Substitutions in an antibody Fv directed at a bacterial Aha1-like protein

The target is a bacterial Activator of Hsp90 ATPase homologue 1/2-like C-terminal domain-containing protein: MLLDLEVSSSLEINASKEKVWKGLTDPDIIKDYLYGTNTVTDWKVGSEILFQGEWEGKQYRDKGVILEIIPNELISYSYWSGFSGIEDKPENYSTVTYKIEPVGDDRTKFTWVQKGFASEQNYEHSNSGMEEFLKSIKAVIEK

The starting Fv is: VH: QVQLVQSGAEVKKPGSSVKVSCKASGGTYPSSFAHWVRQAPGQGLEWIGRIDLNSGTTNYNQKFKGRATITADKSTSTAYMELSSLRSEDTAVYYCARDYFFMGRPSLYWGQGTLVTVSS VL: QIQLTQSPSSLSASVGDRVTITCSASSSIYSIYWYQQKPGKAPKAWIYYTKVLFSGVPSRFSGSGSGTDYTLTISSLQPEDFATYYCQQNDSFPYTFGGGTKVEIK

Heavy- and light-chain residues carry the prefixes H: and L:, and target residues carry none. Numbering is sequential along each chain, without an antibody scheme. All complexes are computed models, and the outcomes drawn from them are predictions rather than measurements.

The site combines a helical stretch, from Glu120 to Glu132, with strands and loops bearing the aromatic residues Tyr35, Trp55, Tyr60, Tyr79 and Phe83 and the acidic Glu56 and Asp62. In the starting design, CDR-H3 reaches across these aromatics to His125, while CDR-H1, CDR-H2 and CDR-L3 meet the helix. Each mutant is made from, and compared with, the best design so far, called the incumbent.

Mutant 1 changes L:Ser55 to Asp and ranks worse. The CDR-L2 serine hydrogen-bonds to the backbone of Glu56, whereas aspartate only grazes that region, and L:Tyr49 loses its packing against Asn122. A carboxylate may be unwelcome so near an acidic target residue.

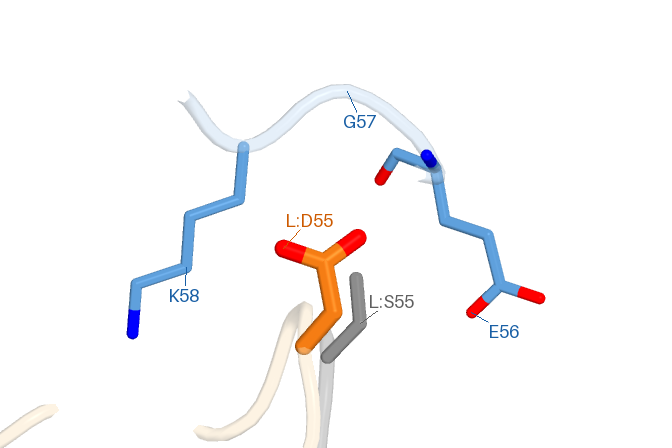
L:Ser55 to Asp beside Glu56, Gly57 and Lys58, with the old side chain gray, the new one orange and target residues blue. The close-ups each come from a single predicted structure, whose polar contacts are dashed; only those that persist from model to model count as bonds in the text.

Mutant 2 changes H:Gly104 to Asp, and the modelled interaction gets stronger. Glycine at this CDR-H3 position hardly reaches Phe83 and Asn122, while aspartate rests against Ser81. The added side chain probably fills vacant space with a partly polar lining. This mutant becomes the incumbent.

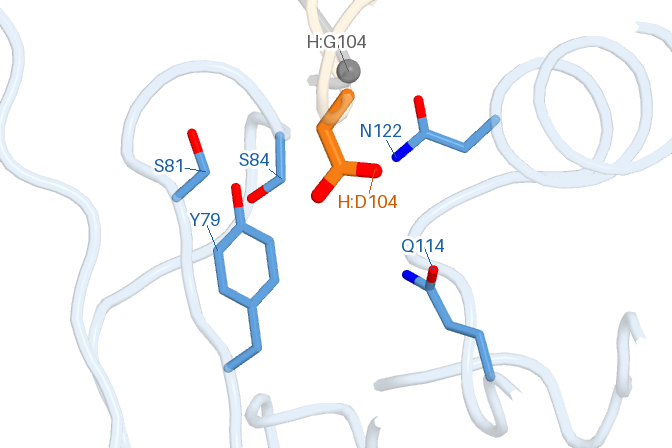
H:Gly104 to Asp among Tyr79, Ser81, Ser84 and Asn122.

In mutant 3, H:Asn54 to Thr is expected to hurt. The CDR-H2 asparagine lies against Ser128 and hydrogen-bonds to its backbone and side chain. Threonine keeps only the backbone bond and leans on Glu131. Its branch close to the main chain may fit this loop poorly, so the missing bond need not be the cause.

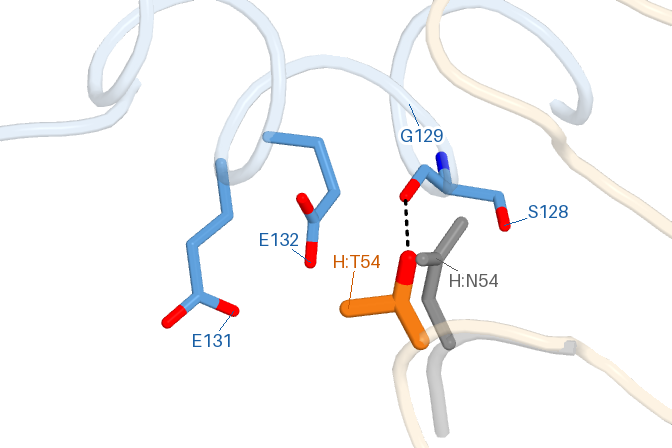
H:Asn54 to Thr near Ser128, Glu131 and Glu132.

Mutant 4 combines H:Arg105 to Gly with L:Tyr49 to Lys and ranks far worse. Arginine lies against Trp55, Tyr60 and Phe83 and forms a salt bridge with Asp62, while tyrosine contacts Ser84, Gly85 and Asn122. The mutant docks differently, with the glycine backbone bonded to His125 and the lysine just brushing Glu54. Either loss could unseat the original arrangement.

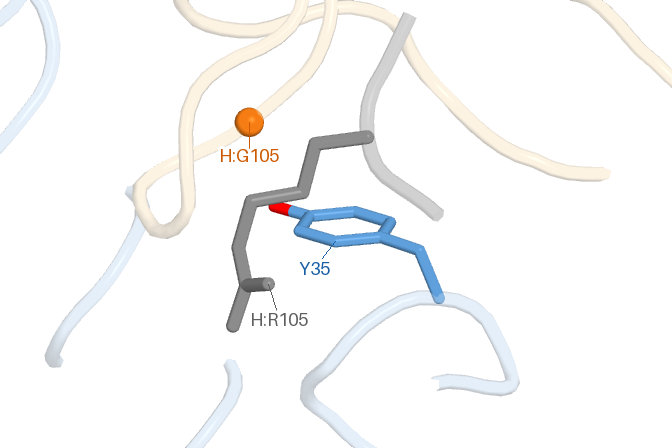
H:Arg105 to Gly near Tyr35, with the old binder laid onto the new pose.

With H:Pro106 to Val and L:Asn90 to Ala, in mutant 5, the modelled interaction gets much stronger. Proline makes no lasting target contact, but valine sits against His125. Alanine gives up the asparagine's side-chain hydrogen bond to Gln121 while keeping the backbone bond and packing, and L:Tyr33 now engages Gln121. H:Ser32 and H:Asp99 stop packing against His125, and H:Lys74 loses a salt bridge to Glu132. Valine may cover the histidine better, and alanine may make room for the tyrosine, but their shares cannot be separated. Both are carried forward.

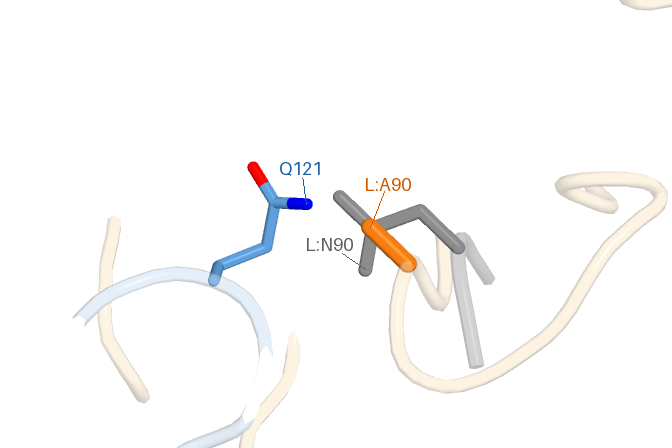
L:Asn90 to Ala beside Gln121.

Mutant 6, H:Asn54 to Tyr with H:Ser107 to Phe, is expected to hurt considerably. Hydrogen bonds to Ser128 and Glu56 give way to ring contacts, the tyrosine against Gly129 and Glu132 and the phenylalanine against Trp55. The light chain also loses contacts at Gln121 and Lys58, suggesting that the added bulk disturbs how the Fv sits.

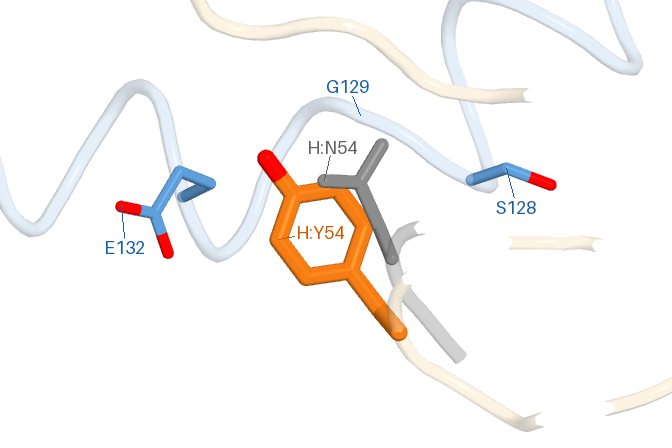
H:Asn54 to Tyr beside Ser128, Gly129 and Glu132.

Mutant 7 pairs H:Arg50 to His with H:Asp104 to Gly and ranks worse. The shorter, largely neutral histidine does not keep the arginine's salt bridge to Glu124. In the incumbent, H:Asp104 touches Ser81, Phe83 and Ser84 and hydrogen-bonds to Asn122, and glycine forfeits nearly all of this. Since glycine is already the poorer option in the comparison with mutant 2, the cost of the salt bridge remains uncertain.

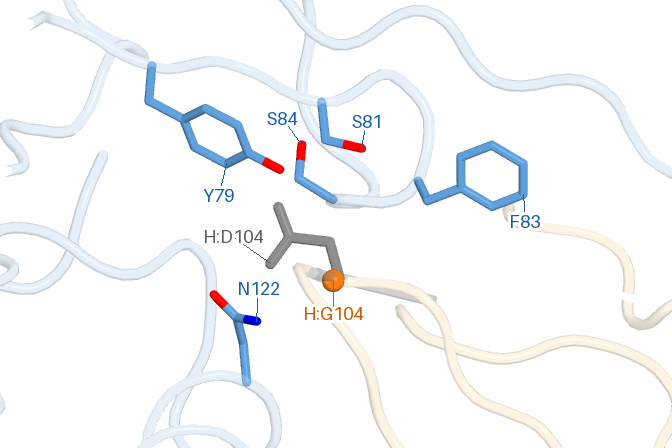
H:Asp104 to Gly among Ser81, Phe83, Ser84 and Asn122.

Changing H:Phe33 to Asn and L:Tyr30 to Met, in mutant 8, weakens the modelled interaction. The phenylalanine spans Glu124, His125 and Ser128 on the helix, where asparagine finds no stable contact, and H:Asn54 loosens its hold on Ser128. Methionine preserves the tyrosine's contacts with Leu3 and Ser119, making the lost heavy-chain ring the likelier cause.

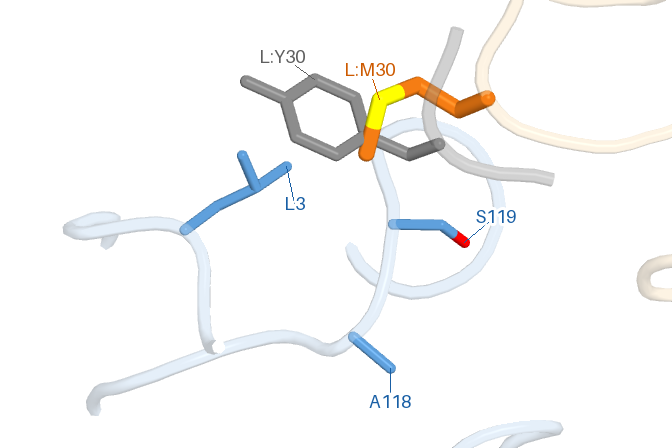
L:Tyr30 to Met near Leu3, Ala118 and Ser119.

Mutant 9 carries H:Asp99 to Ser and L:Tyr49 to Leu, and ranks far worse. Both original residues hydrogen-bond to His125, and the tyrosine also lies against Ser84, Gln121 and Asn122. The mutant cannot be placed reliably on the target, so its contacts are unknown. Serine's shorter reach and leucine's lack of a hydroxyl could leave His125 without those partners.

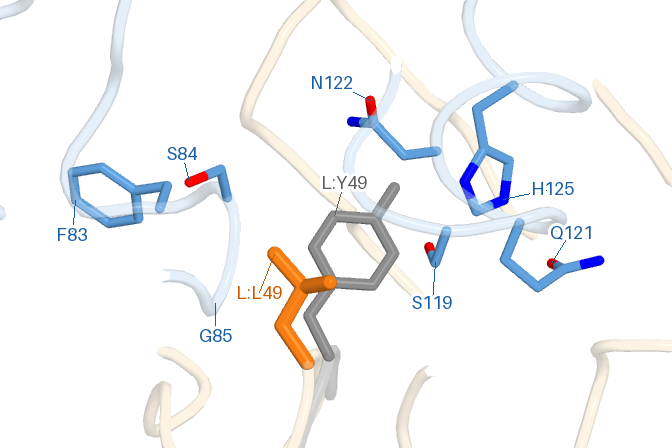
L:Tyr49 to Leu near Ser84, Gln121, Asn122 and His125, with the mutant laid onto the incumbent's pose.

In mutant 10, H:Phe101 to Ile and L:Tyr30 to Ala are together expected to hurt. Isoleucine keeps the phenylalanine's contact with His125 but not with Ser126. Alanine leaves Leu3 and only skims Ala118 and Ser119. H:Met103 also loses Leu34 and Phe51, so the ring of H:Phe101 may help position the rest of CDR-H3.

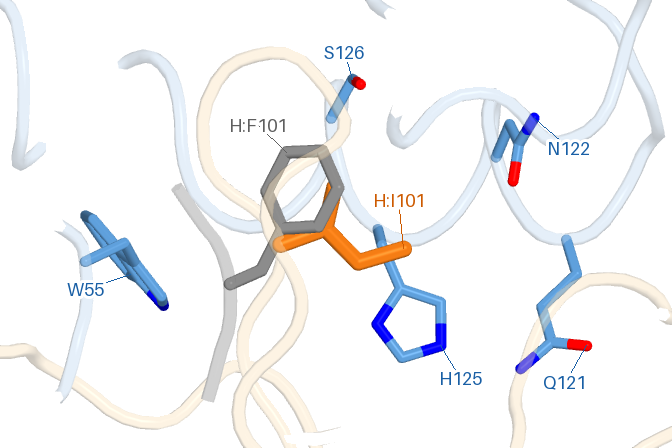
H:Phe101 to Ile beside Trp55, His125 and Ser126.

Mutant 11, H:Asn54 to Phe with L:Tyr48 to Phe, ranks about level with the incumbent, which stays. H:Phe54 trades the hydrogen bonds to Ser128 for packing along Ser128, Gly129 and Glu132. The light-chain framework position scarcely meets Phe83 with either ring. Packing on the helix can apparently compensate for the asparagine's polar contacts.

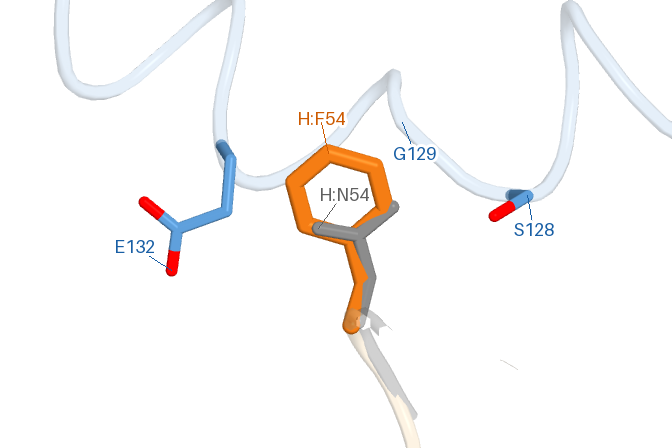
H:Asn54 to Phe beside Ser128, Gly129 and Glu132.

Mutant 12 changes H:Asn54 to Ile and H:Asp99 to Gly, and the modelled interaction gets much weaker. Neither replacement has a side chain able to reproduce the hydrogen bonds to Ser128 or His125, and no dependable binding arrangement emerges. This mutant shares the removal of H:Asp99 with mutant 9, which implicates that aspartate without isolating it.

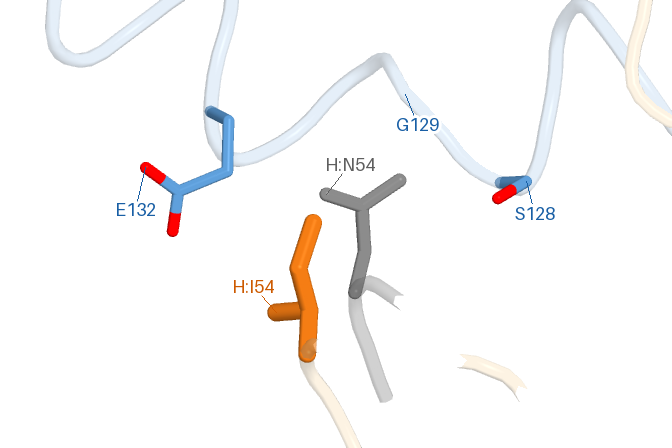
H:Asn54 to Ile near Ser128, Gly129 and Glu132, with the mutant laid onto the incumbent's pose.

H:Tyr100 to Leu, in mutant 13, leaves the ranking essentially unchanged and is not kept. Neither side chain holds a contact with the target, which probably explains the tolerance. The hydrogen bond from L:Tyr33 to Gln121 disappears at no evident cost.

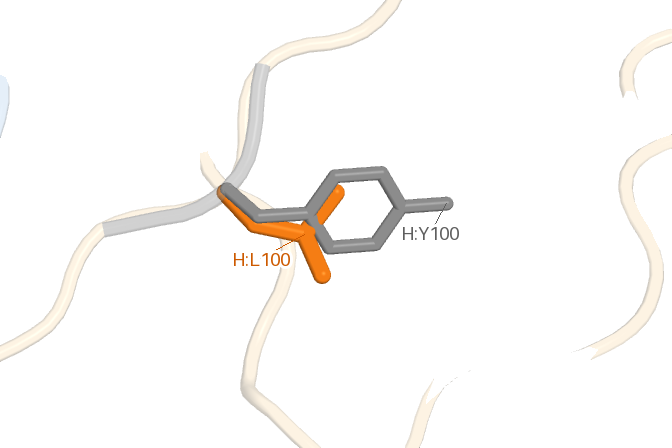
H:Tyr100 to Leu, with no target residue close enough to be drawn.

Mutant 14 combines H:Arg105 to Lys with L:Tyr30 to Ser and is expected to help. Lysine, also a long chain with a positive tip, retains the packing against Trp55, Tyr60 and Phe83 and the salt bridge to Asp62. Serine leaves Leu3, stays against Ser119 and adds a hydrogen bond to the Glu120 backbone. L:Asp91 gains packing against Glu120 and H:Asp52 against Ser128, although L:Tyr33 and L:Tyr95 lose their bonds to Gln121. The smaller serine may allow a closer approach to the start of the helix, but lysine could contribute too. Both enter the incumbent.

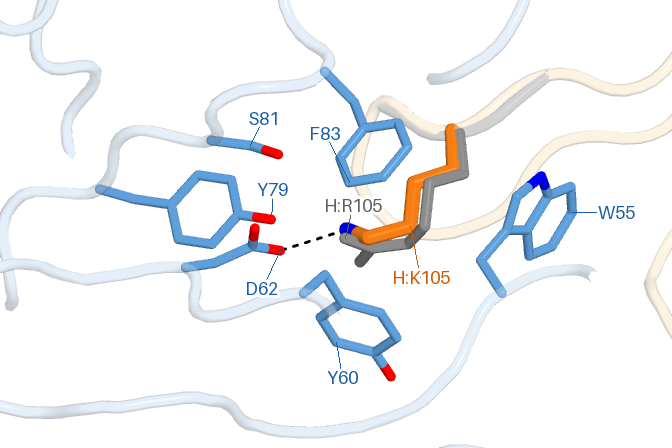
H:Arg105 to Lys among Trp55, Tyr60, Asp62 and Phe83.

Mutant 15, H:Phe102 to Leu with L:Tyr95 to Trp, ranks about the same, so the incumbent stands. Leucine covers Leu34, Tyr35 and Trp55 as phenylalanine does, suggesting that this patch accepts a hydrophobic group without a ring. Tryptophan rests against Gln121, which the tyrosine hardly reaches. Further contacts appear at Trp55 and Ile86, yet bring no net predicted gain.

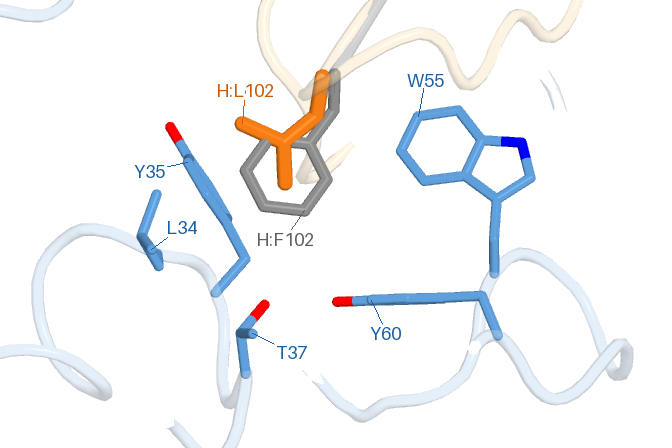
H:Phe102 to Leu beside Leu34, Tyr35 and Trp55.

In mutant 16, H:Asp104 to Phe and H:Val106 to Phe weaken the modelled interaction. H:Phe104 extends the aspartate's packing to Tyr79 and Asn122 but cannot make its hydrogen bond to Asn122. H:Phe106 meets His125 just as valine does. Packing of H:Asp52 against Ser128 and L:Ser55 against Glu56 is lost, perhaps because the rings crowd the center of the interface.

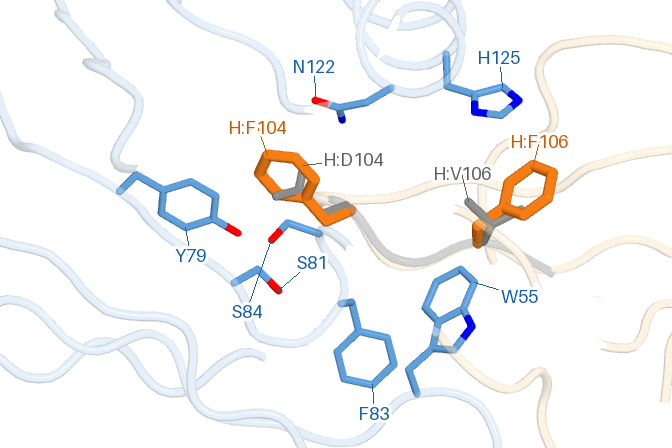
H:Asp104 to Phe and H:Val106 to Phe among Tyr79, Phe83, Asn122 and His125.

Mutant 17 changes H:Asp104 to Gly and L:Ser30 to Tyr, and ranks far worse. Glycine again gives up the packing around Ser81 and the bond to Asn122. Tyrosine regains Leu3 but loses the bond to the Glu120 backbone, and L:Asp91 also parts from Glu120. The result agrees with mutants 2 and 14, and both reversals probably contribute.

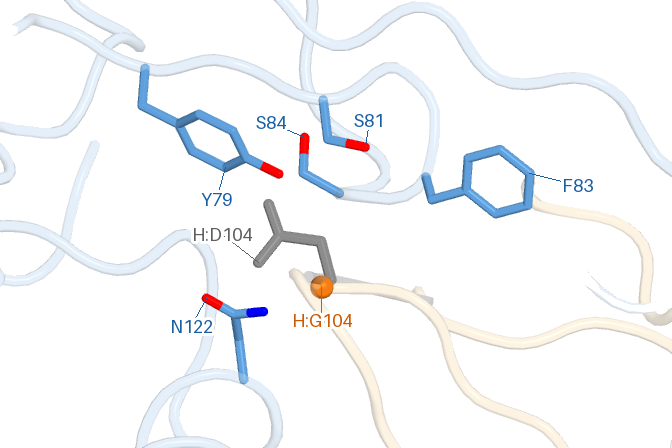
H:Asp104 to Gly near Tyr79, Ser81, Phe83 and Asn122.

The best design overall is mutant 14, which ranks far better than the start. It carries H:Gly104 to Asp, H:Arg105 to Lys, H:Pro106 to Val, L:Tyr30 to Ser and L:Asn90 to Ala.

Its sequence is: VH: QVQLVQSGAEVKKPGSSVKVSCKASGGTYPSSFAHWVRQAPGQGLEWIGRIDLNSGTTNYNQKFKGRATITADKSTSTAYMELSSLRSEDTAVYYCARDYFFMDKVSLYWGQGTLVTVSS VL: QIQLTQSPSSLSASVGDRVTITCSASSSISSIYWYQQKPGKAPKAWIYYTKVLFSGVPSRFSGSGSGTDYTLTISSLQPEDFATYYCQQADSFPYTFGGGTKVEIK

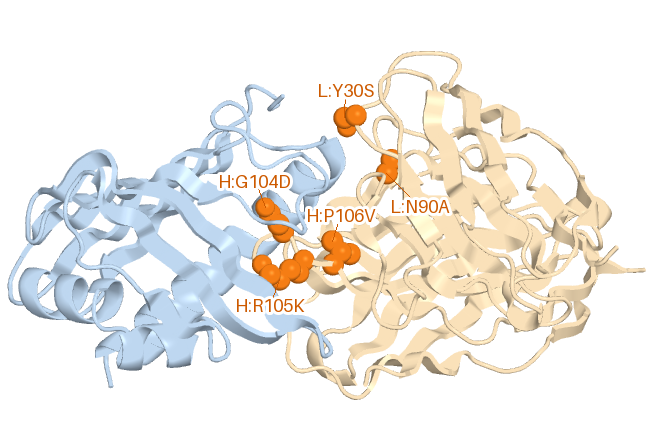
The whole final complex, with the target pale blue, the binder pale orange and side chains that differ from the start as orange spheres.

The predictions favor a binder whose CDR-H3 joins the aromatic patch to the helix. On the aromatic side, this means hydrophobic residues at H:102 and H:103 and a long, positive side chain at H:105 that reaches Asp62. Aspartate is preferred at H:104, between Ser81 and Asn122, and is the only retained substitution shown to help on its own. His125 is best surrounded by the hydrogen bonds of H:Asp99 and L:Tyr49 and the nonpolar surfaces of H:Phe33, H:Phe101 and H:Val106. Small residues at L:30 and L:90 appear to suit the region around Glu120 and Gln121, while the best design keeps H:Arg50 opposite Glu124 and serines at H:107 and L:55 beside Glu56. Most of these preferences rest on paired substitutions.

Leucine at H:100 or H:102 and phenylalanine at H:54 appear tolerated. The predictions disfavor aspartate at L:55, threonine at H:54, bulky rings at H:104 and H:106 together, and combinations that strip away the partners of His125 or Asp62.